# Editing a minibinder against a polyketide cyclase

A loop proline flanked by two aspartates was the most distinctive residue of this site on a polyketide cyclase from Actinomycetes. The starting design was a helical minibinder of 93 residues.

Target sequence: MTDHAVLHSSFTLERTYPHPPARVFAALADRDQKAKWFGGAGDPDTTWEFDFREGGRELQHGPFEGRMSTYDAIYHDIVDDERVVYSYTMVIDGTRLSASLATFELSPTDDGGTHLTLTEQGAYFDDVDDPAERERGTAELLDLLGATLAD

Starting binder sequence: NEERLDKIEKFINFYTDIAELFMKKLAAGKESPEVVKRFLQILYRRVASVYKRVEENEEDKKSARAQRLAQGLKTLLENIQKDIDEAERLIKQ

The structures and binding outcomes described here were computed, not measured.

That proline, the target's Pro44, lay against the binder's Lys7, Ile8 and Val50, while its neighbours Asp43 and Asp45 paired with binder arginines. Elsewhere, the binder's first two helices met a target helix bearing Glu140, Asp143, Leu144, Ala147 and Thr148. Each candidate was made from the running best, initially the starting design, and compared with it.

## Arg38Ala and Phe39Tyr

The first candidate altered adjacent residues in the binder's second helix. Arg38 had formed a salt bridge with the target's Asp143, and Phe39 had rested against target residues Asp143, Leu144 and Ala147.

Together the edits were predicted to be harmless, but with no gain they were not kept. Ala38 had no lasting contact, while Tyr39 preserved the ring's packing and added a hydrogen bond to the Asp143 backbone. Either both changes mattered little or they offset each other.

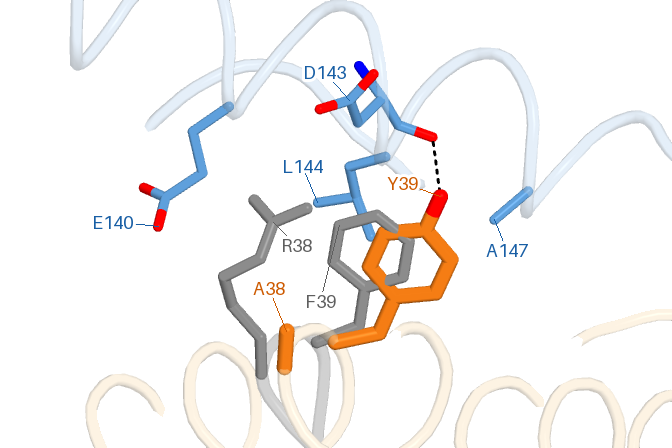
Arg38Ala and Phe39Tyr, with old side chains in gray, new ones in orange, and the target's Glu140, Asp143, Leu144 and Ala147 in blue. Only one of the repeated predictions is pictured each time, with dashes for its possible hydrogen bonds; the discussion ignores those that don't recur across predictions.

## Phe11His

In the binder's first helix, histidine replaced Phe11, which had leaned on the target's Asp43.

Predicted affinity held steady, and the running best stood. His11 made a hydrogen bond to the backbone of the target's Gly42, so a smaller, polar ring may have made up for the lost packing.

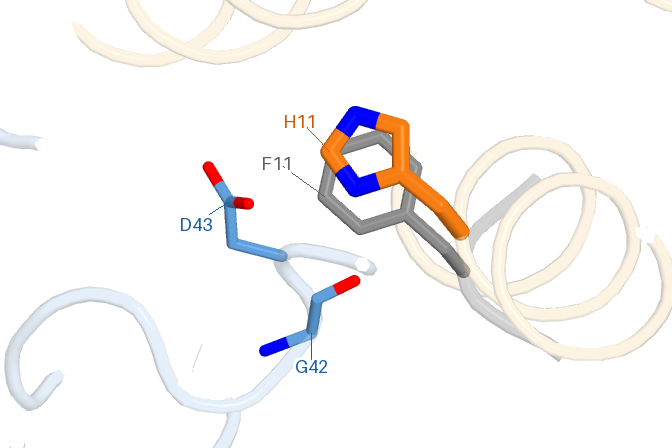
Phe11His beside the target's Gly42 and Asp43.

## Arg4Val

Arg4, near the start of the binder's first helix, had formed a salt bridge with the target's Asp45. Here it became valine.

The edit was predicted to be tolerated and was not carried forward. Val4 made no consistent contact, although the binder's Arg46 gained a hydrogen bond to the backbone of the target's Gly39. The bridge may have been dispensable because the binder's Arg53 also paired with Asp45.

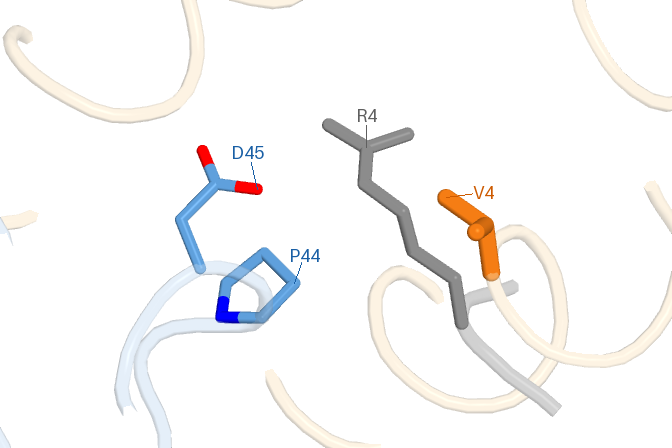
Arg4Val with the target's Pro44 and Asp45.

## Lys25Arg

Arginine replaced Lys25, late in the binder's first helix. The lysine had hydrogen-bonded to the backbone of the target's Gly146, Ala147 and Leu149, at the end of a helix, where exposed carbonyls generally suit a positive group.

This candidate was predicted to bind about as well, and lysine stayed. Arg25 only grazed the target's Ala147, Ala150 and Asp151, suggesting that the hydrogen bonds had added little.

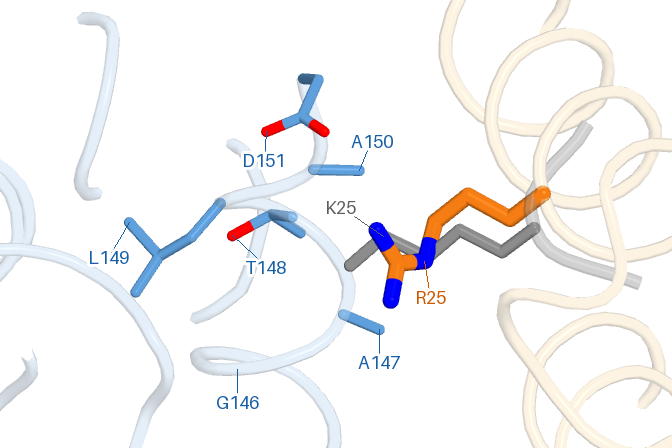
Lys25Arg alongside the target stretch from Gly146 to Asp151.

## Arg53His

Arg53, in the binder's second helix, became histidine. It had made salt bridges with the target's Asp43 and Asp45 while lying against Asp45 and Pro63.

Predicted affinity fell, so the edit was dropped. His53 retained only the Pro63 contact, and new packing between the binder's Val50 and the target's Asp43 did not compensate. Shorter and mostly neutral, histidine probably lacked the reach and charge to engage the aspartates.

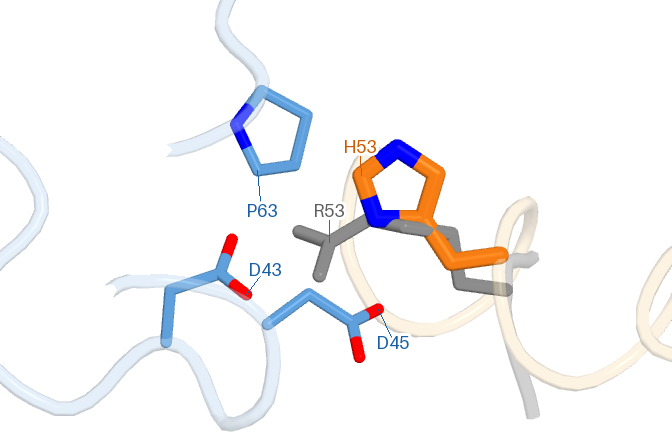
Arg53His with the target's Asp43, Asp45 and Pro63.

## Lys25Val

Valine, whose side chain cannot form hydrogen bonds, took the place of the binder's Lys25, the donor to the backbone of the target's Gly146, Ala147 and Leu149.

The edit was predicted to be harmless and left the running best in place. Val25 brushed the target's Ala147 and Ala150. The binder's Leu21 gained contact with target Asp151 and its Arg46 bonded to the backbone of target Gly39, while its Arg38 lost the bridge to target Asp143. Position 25 appeared not to require a charge.

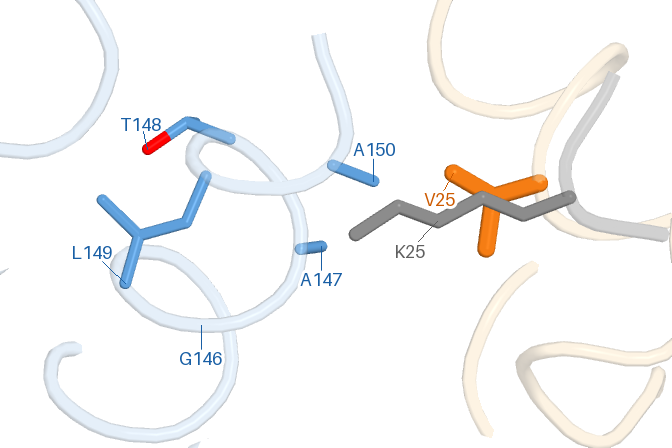
Lys25Val next to target residues Gly146 through Ala150.

## Phe22Met

Methionine replaced Phe22 of the binder's first helix, whose ring had covered the target's Leu144, Ala147 and Thr148.

Predicted affinity was essentially unchanged, and phenylalanine remained. Met22 touched only Ala147. A flexible hydrophobic side chain apparently sufficed, even with less of the patch covered.

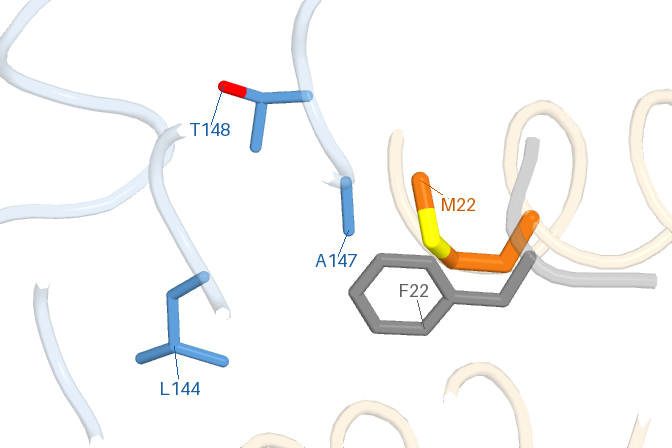
Phe22Met facing the target's Leu144, Ala147 and Thr148.

## Phe22Tyr and Arg53Lys

This candidate edited both contacting helices of the binder. Phe22 had sat on the target's Leu144, Ala147 and Thr148, and Arg53 had bridged the target's Asp43 and Asp45 and touched Pro63.

The pair was predicted to be severely damaging and was discarded. The binder could not be placed reliably on the target, leaving no new contacts to interpret. Tyrosine's hydroxyl might have suited the largely nonpolar patch poorly, or lysine might have failed to span the aspartates as arginine's broad tip did. Neither edit could be blamed alone.

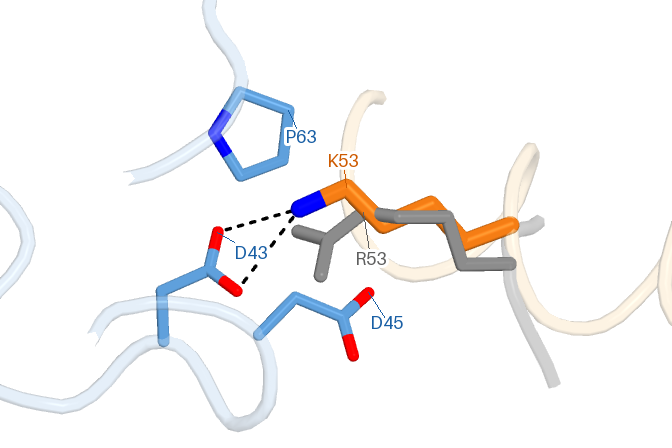
Arg53Lys with the target's Asp43, Asp45 and Pro63.

## Phe11Lys

The binder's Phe11, whose ring had lain against the target's Asp43, became lysine.

This candidate was predicted to bind more weakly and was set aside. Lys11 merely skimmed the target's Ala41, Gly42 and Asp43, forming no salt bridge, though the binder's Arg4 gained contact with target Pro44. Since histidine had been tolerated, a flat ring probably suited this loop better than a flexible, charged chain.

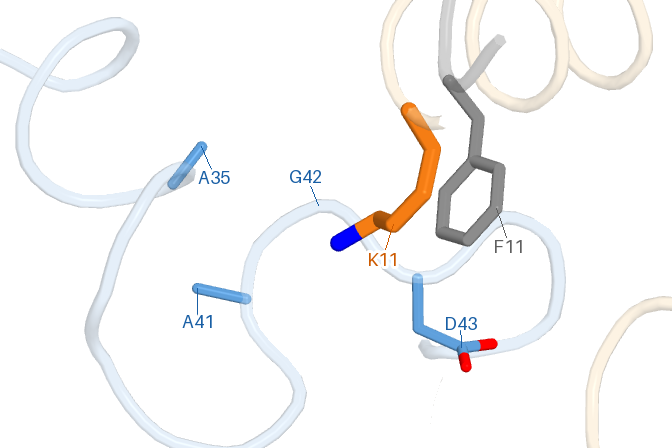
Phe11Lys near the target's Ala35, Ala41, Gly42 and Asp43.

## Phe39Leu

Leucine replaced Phe39 in the binder's second helix, where the ring had contacted the target's Asp143, Leu144 and Ala147.

Predicted affinity rose, and this candidate became the running best. Leu39 held on to Asp143 and Leu144 but gave up Ala147, while the binder's Ile42 now reached Leu144 too. The smaller side chain may have let the helices settle together in a way that neither phenylalanine nor tyrosine allowed.

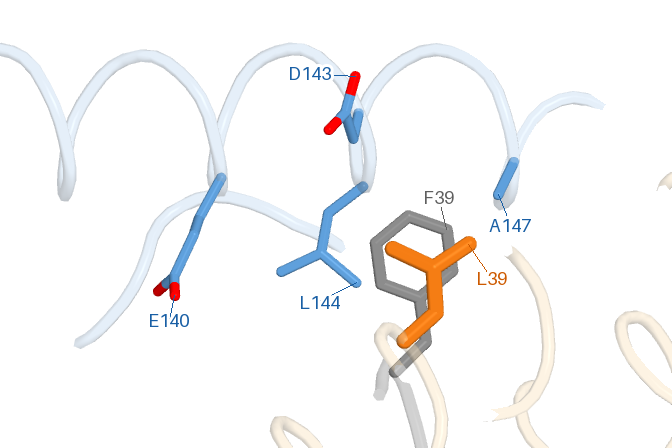
Phe39Leu opposite the target's Glu140, Asp143, Leu144 and Ala147.

## Ile18Phe

With Leu39 in place, the binder's Ile18 became phenylalanine. This first-helix residue had packed against the target's Lys36.

The edit was predicted to be harmful and was not kept. Phe18 contacted the target's Leu144 and Thr148 instead, while the binder's Leu21 lost target Thr148 and Ala150, and its Phe22 also lost Thr148. The bulky ring seemed to win its contacts by displacing its neighbours.

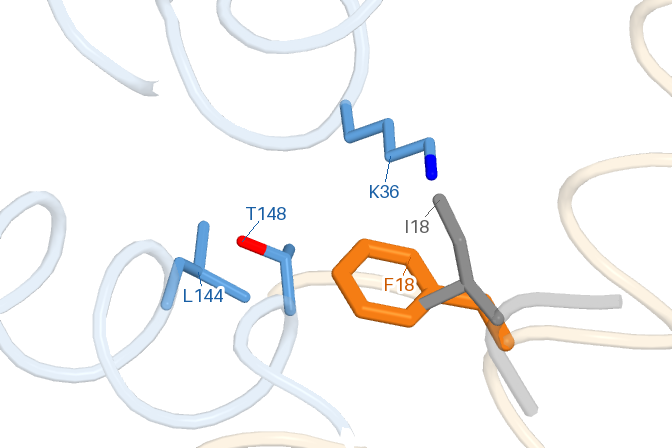
Ile18Phe among the target's Lys36, Leu144 and Thr148.

## Lys7Arg and Val35Met

Two binder residues changed together. Lys7 in the first helix had rested on the target's Pro44, whereas Val35 in the second had no regular partner on the target.

The combination was predicted to bind more tightly, and both edits joined the running best. Arg7 stayed against Pro44 and added a hydrogen bond to its backbone, while Met35 reached the target's Asp143. Greater reach plausibly helped at either position, but their contributions were never separated.

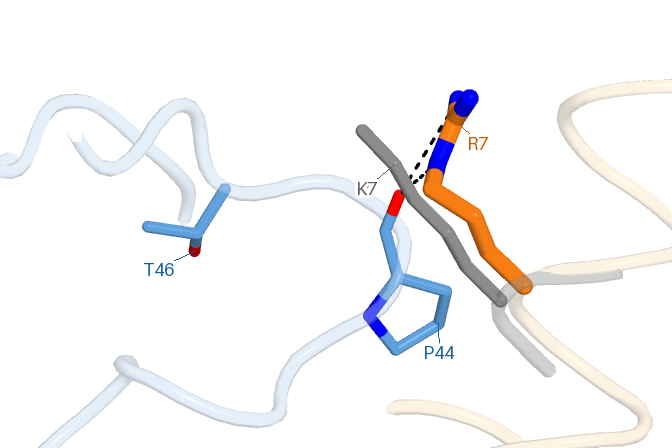
Lys7Arg beside the target's Pro44 and Thr46.

## Arg38Phe

Phenylalanine replaced Arg38, the binder's second-helix salt-bridge partner for the target's Asp143.

Predicted affinity stayed level, and the edit was not adopted. Phe38 lay against the target's Glu140, and the binder's Arg53 picked up packing with target Asp45. As with the earlier alanine, the result suggested that this salt bridge was optional.

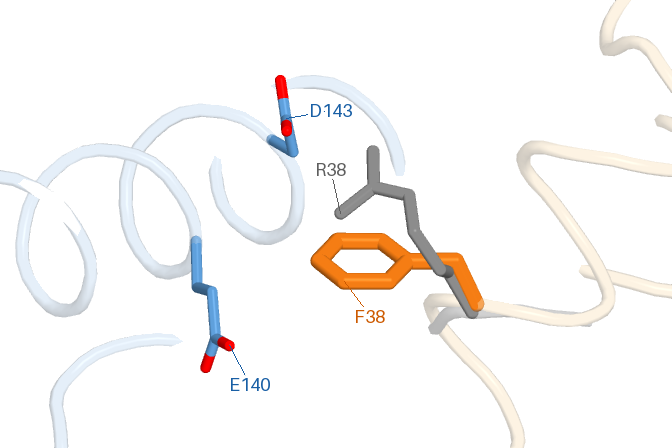
Arg38Phe with the target's Glu140 and Asp143.

## Arg45His

Further along the binder's second helix, Arg45 had formed a salt bridge with the target's Glu140. It became histidine.

The change was predicted to be tolerated, and the running best was unaltered. His45 made only glancing contact with the target's Glu65, and the binder's Arg53 again gained packing with target Asp45. The same exchange had been costly at position 53, so a salt bridge's value seemed to depend on its setting.

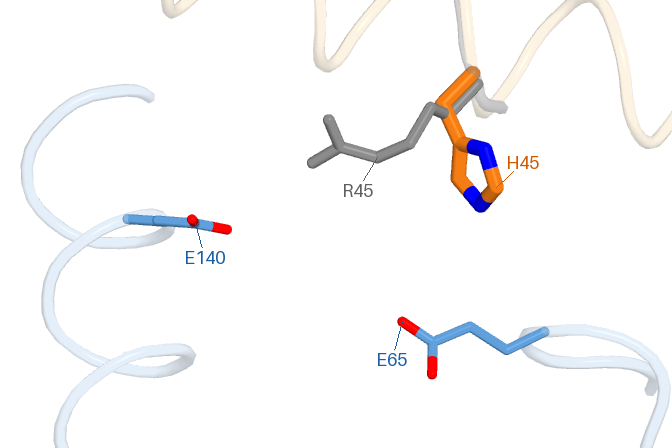
Arg45His near the target's Glu65 and Glu140.

## Tyr15Leu

Leucine replaced Tyr15, a residue of the binder's first helix with no persistent target contact.

This candidate was predicted to bind neither better nor worse, and tyrosine stayed. Leu15 also stood clear of the target. The binder's Phe14 gained packing with target Gly42 and its Arg46 bonded to the backbone of target Gly39, while its Leu21 lost target Ala150. These indirect shifts apparently had little net effect.

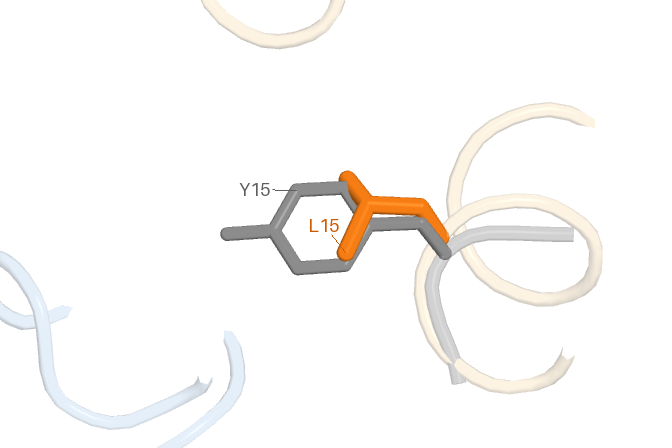
Tyr15Leu, with no target residue near enough to be drawn.

## Phe14Met

Phe14, in the binder's first helix, had pressed against the target's Ala35 and Lys36. Methionine took its place.

The edit was predicted to be advantageous and entered the running best. Met14 touched the same residues, while the binder's Arg53 gained packing with target Asp45 and its Arg38 lost the bridge to target Asp143. The contacts did not clearly explain the gain, though removing a rigid ring may have eased the fit.

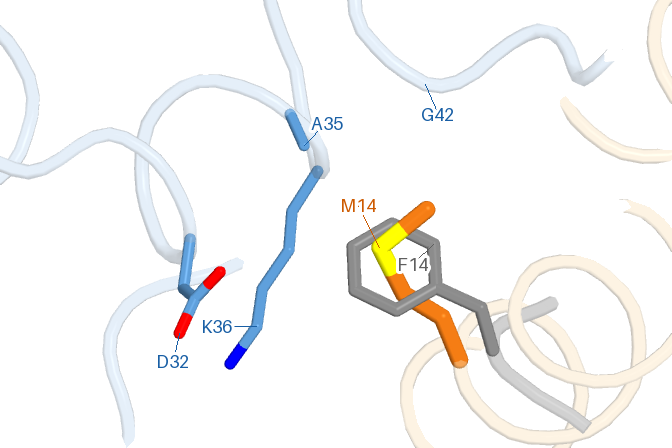
Phe14Met with the target's Asp32, Ala35, Lys36 and Gly42.

## Arg46Thr

Threonine replaced Arg46 of the binder's second helix, which had donated a hydrogen bond to the backbone of the target's Trp37.

The edit was predicted to be harmless but was not retained. Thr46 had no stable contact with the target, implying that the bond had contributed little, perhaps because water could satisfy the same backbone group.

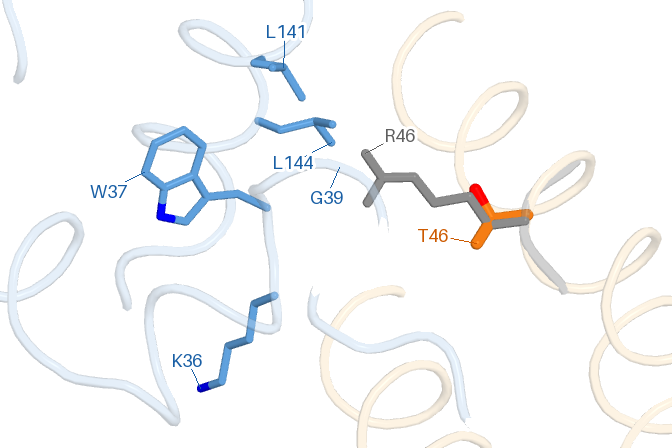
Arg46Thr with the target's Lys36, Trp37, Gly39, Leu141 and Leu144.

## Met14Val

The binder's Met14, which had lain against the target's Ala35 and Lys36, was shortened to valine.

Predicted affinity was about the same, so methionine remained. Val14 only lightly touched Lys36, and the binder's Arg46 gained packing with the target's Gly39. Because valine matched methionine with less contact, the earlier gain probably owed more to losing the ring than to methionine itself.

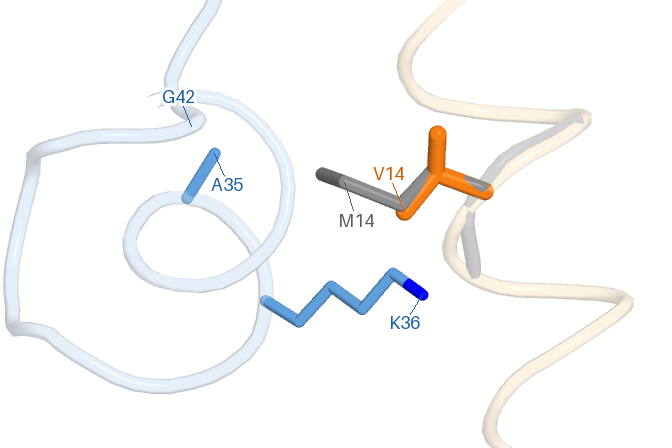
Met14Val beside the target's Ala35, Lys36 and Gly42.

## The design with Lys7Arg, Phe14Met, Val35Met and Phe39Leu

The overall best carried these four edits. It was predicted to bind far better than the starting design, and its interface was modelled with confidence.

Final binder sequence: NEERLDRIEKFINMYTDIAELFMKKLAAGKESPEMVKRLLQILYRRVASVYKRVEENEEDKKSARAQRLAQGLKTLLENIQKDIDEAERLIKQ

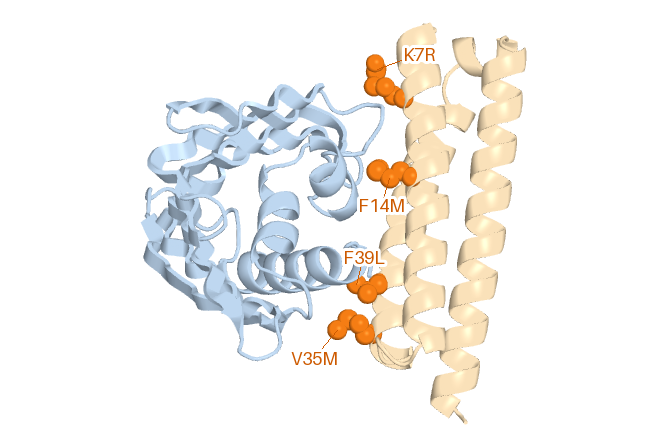
The whole final complex, with the target in pale blue, the binder in pale orange, and side chains that differ from the start as orange spheres.

## What this target wanted from a binder

At the target's Asp43, Pro44 and Asp45 loop, the predictions favored arginine at binder position 53, pairing with both aspartates, and a ring at position 11. The binder's Arg7 engaged Pro44, although its benefit was seen only together with Met35. The binder's Ile8 and Val50 also lay against the proline but were never varied.

Along the target's helices, the predictions favored hydrophobic side chains of moderate size: leucine at binder position 39 against target Asp143 and Leu144, and isoleucine at 18 and methionine or valine at 14 near target Lys36. Binder position 22 accepted phenylalanine or methionine, and the polar contacts of positions 4, 25, 38, 45 and 46 could each be given up at little predicted cost.

The choices to avoid, according to the predictions, were histidine at binder position 53, lysine at 11, phenylalanine at 18, and above all tyrosine at 22 combined with lysine at 53.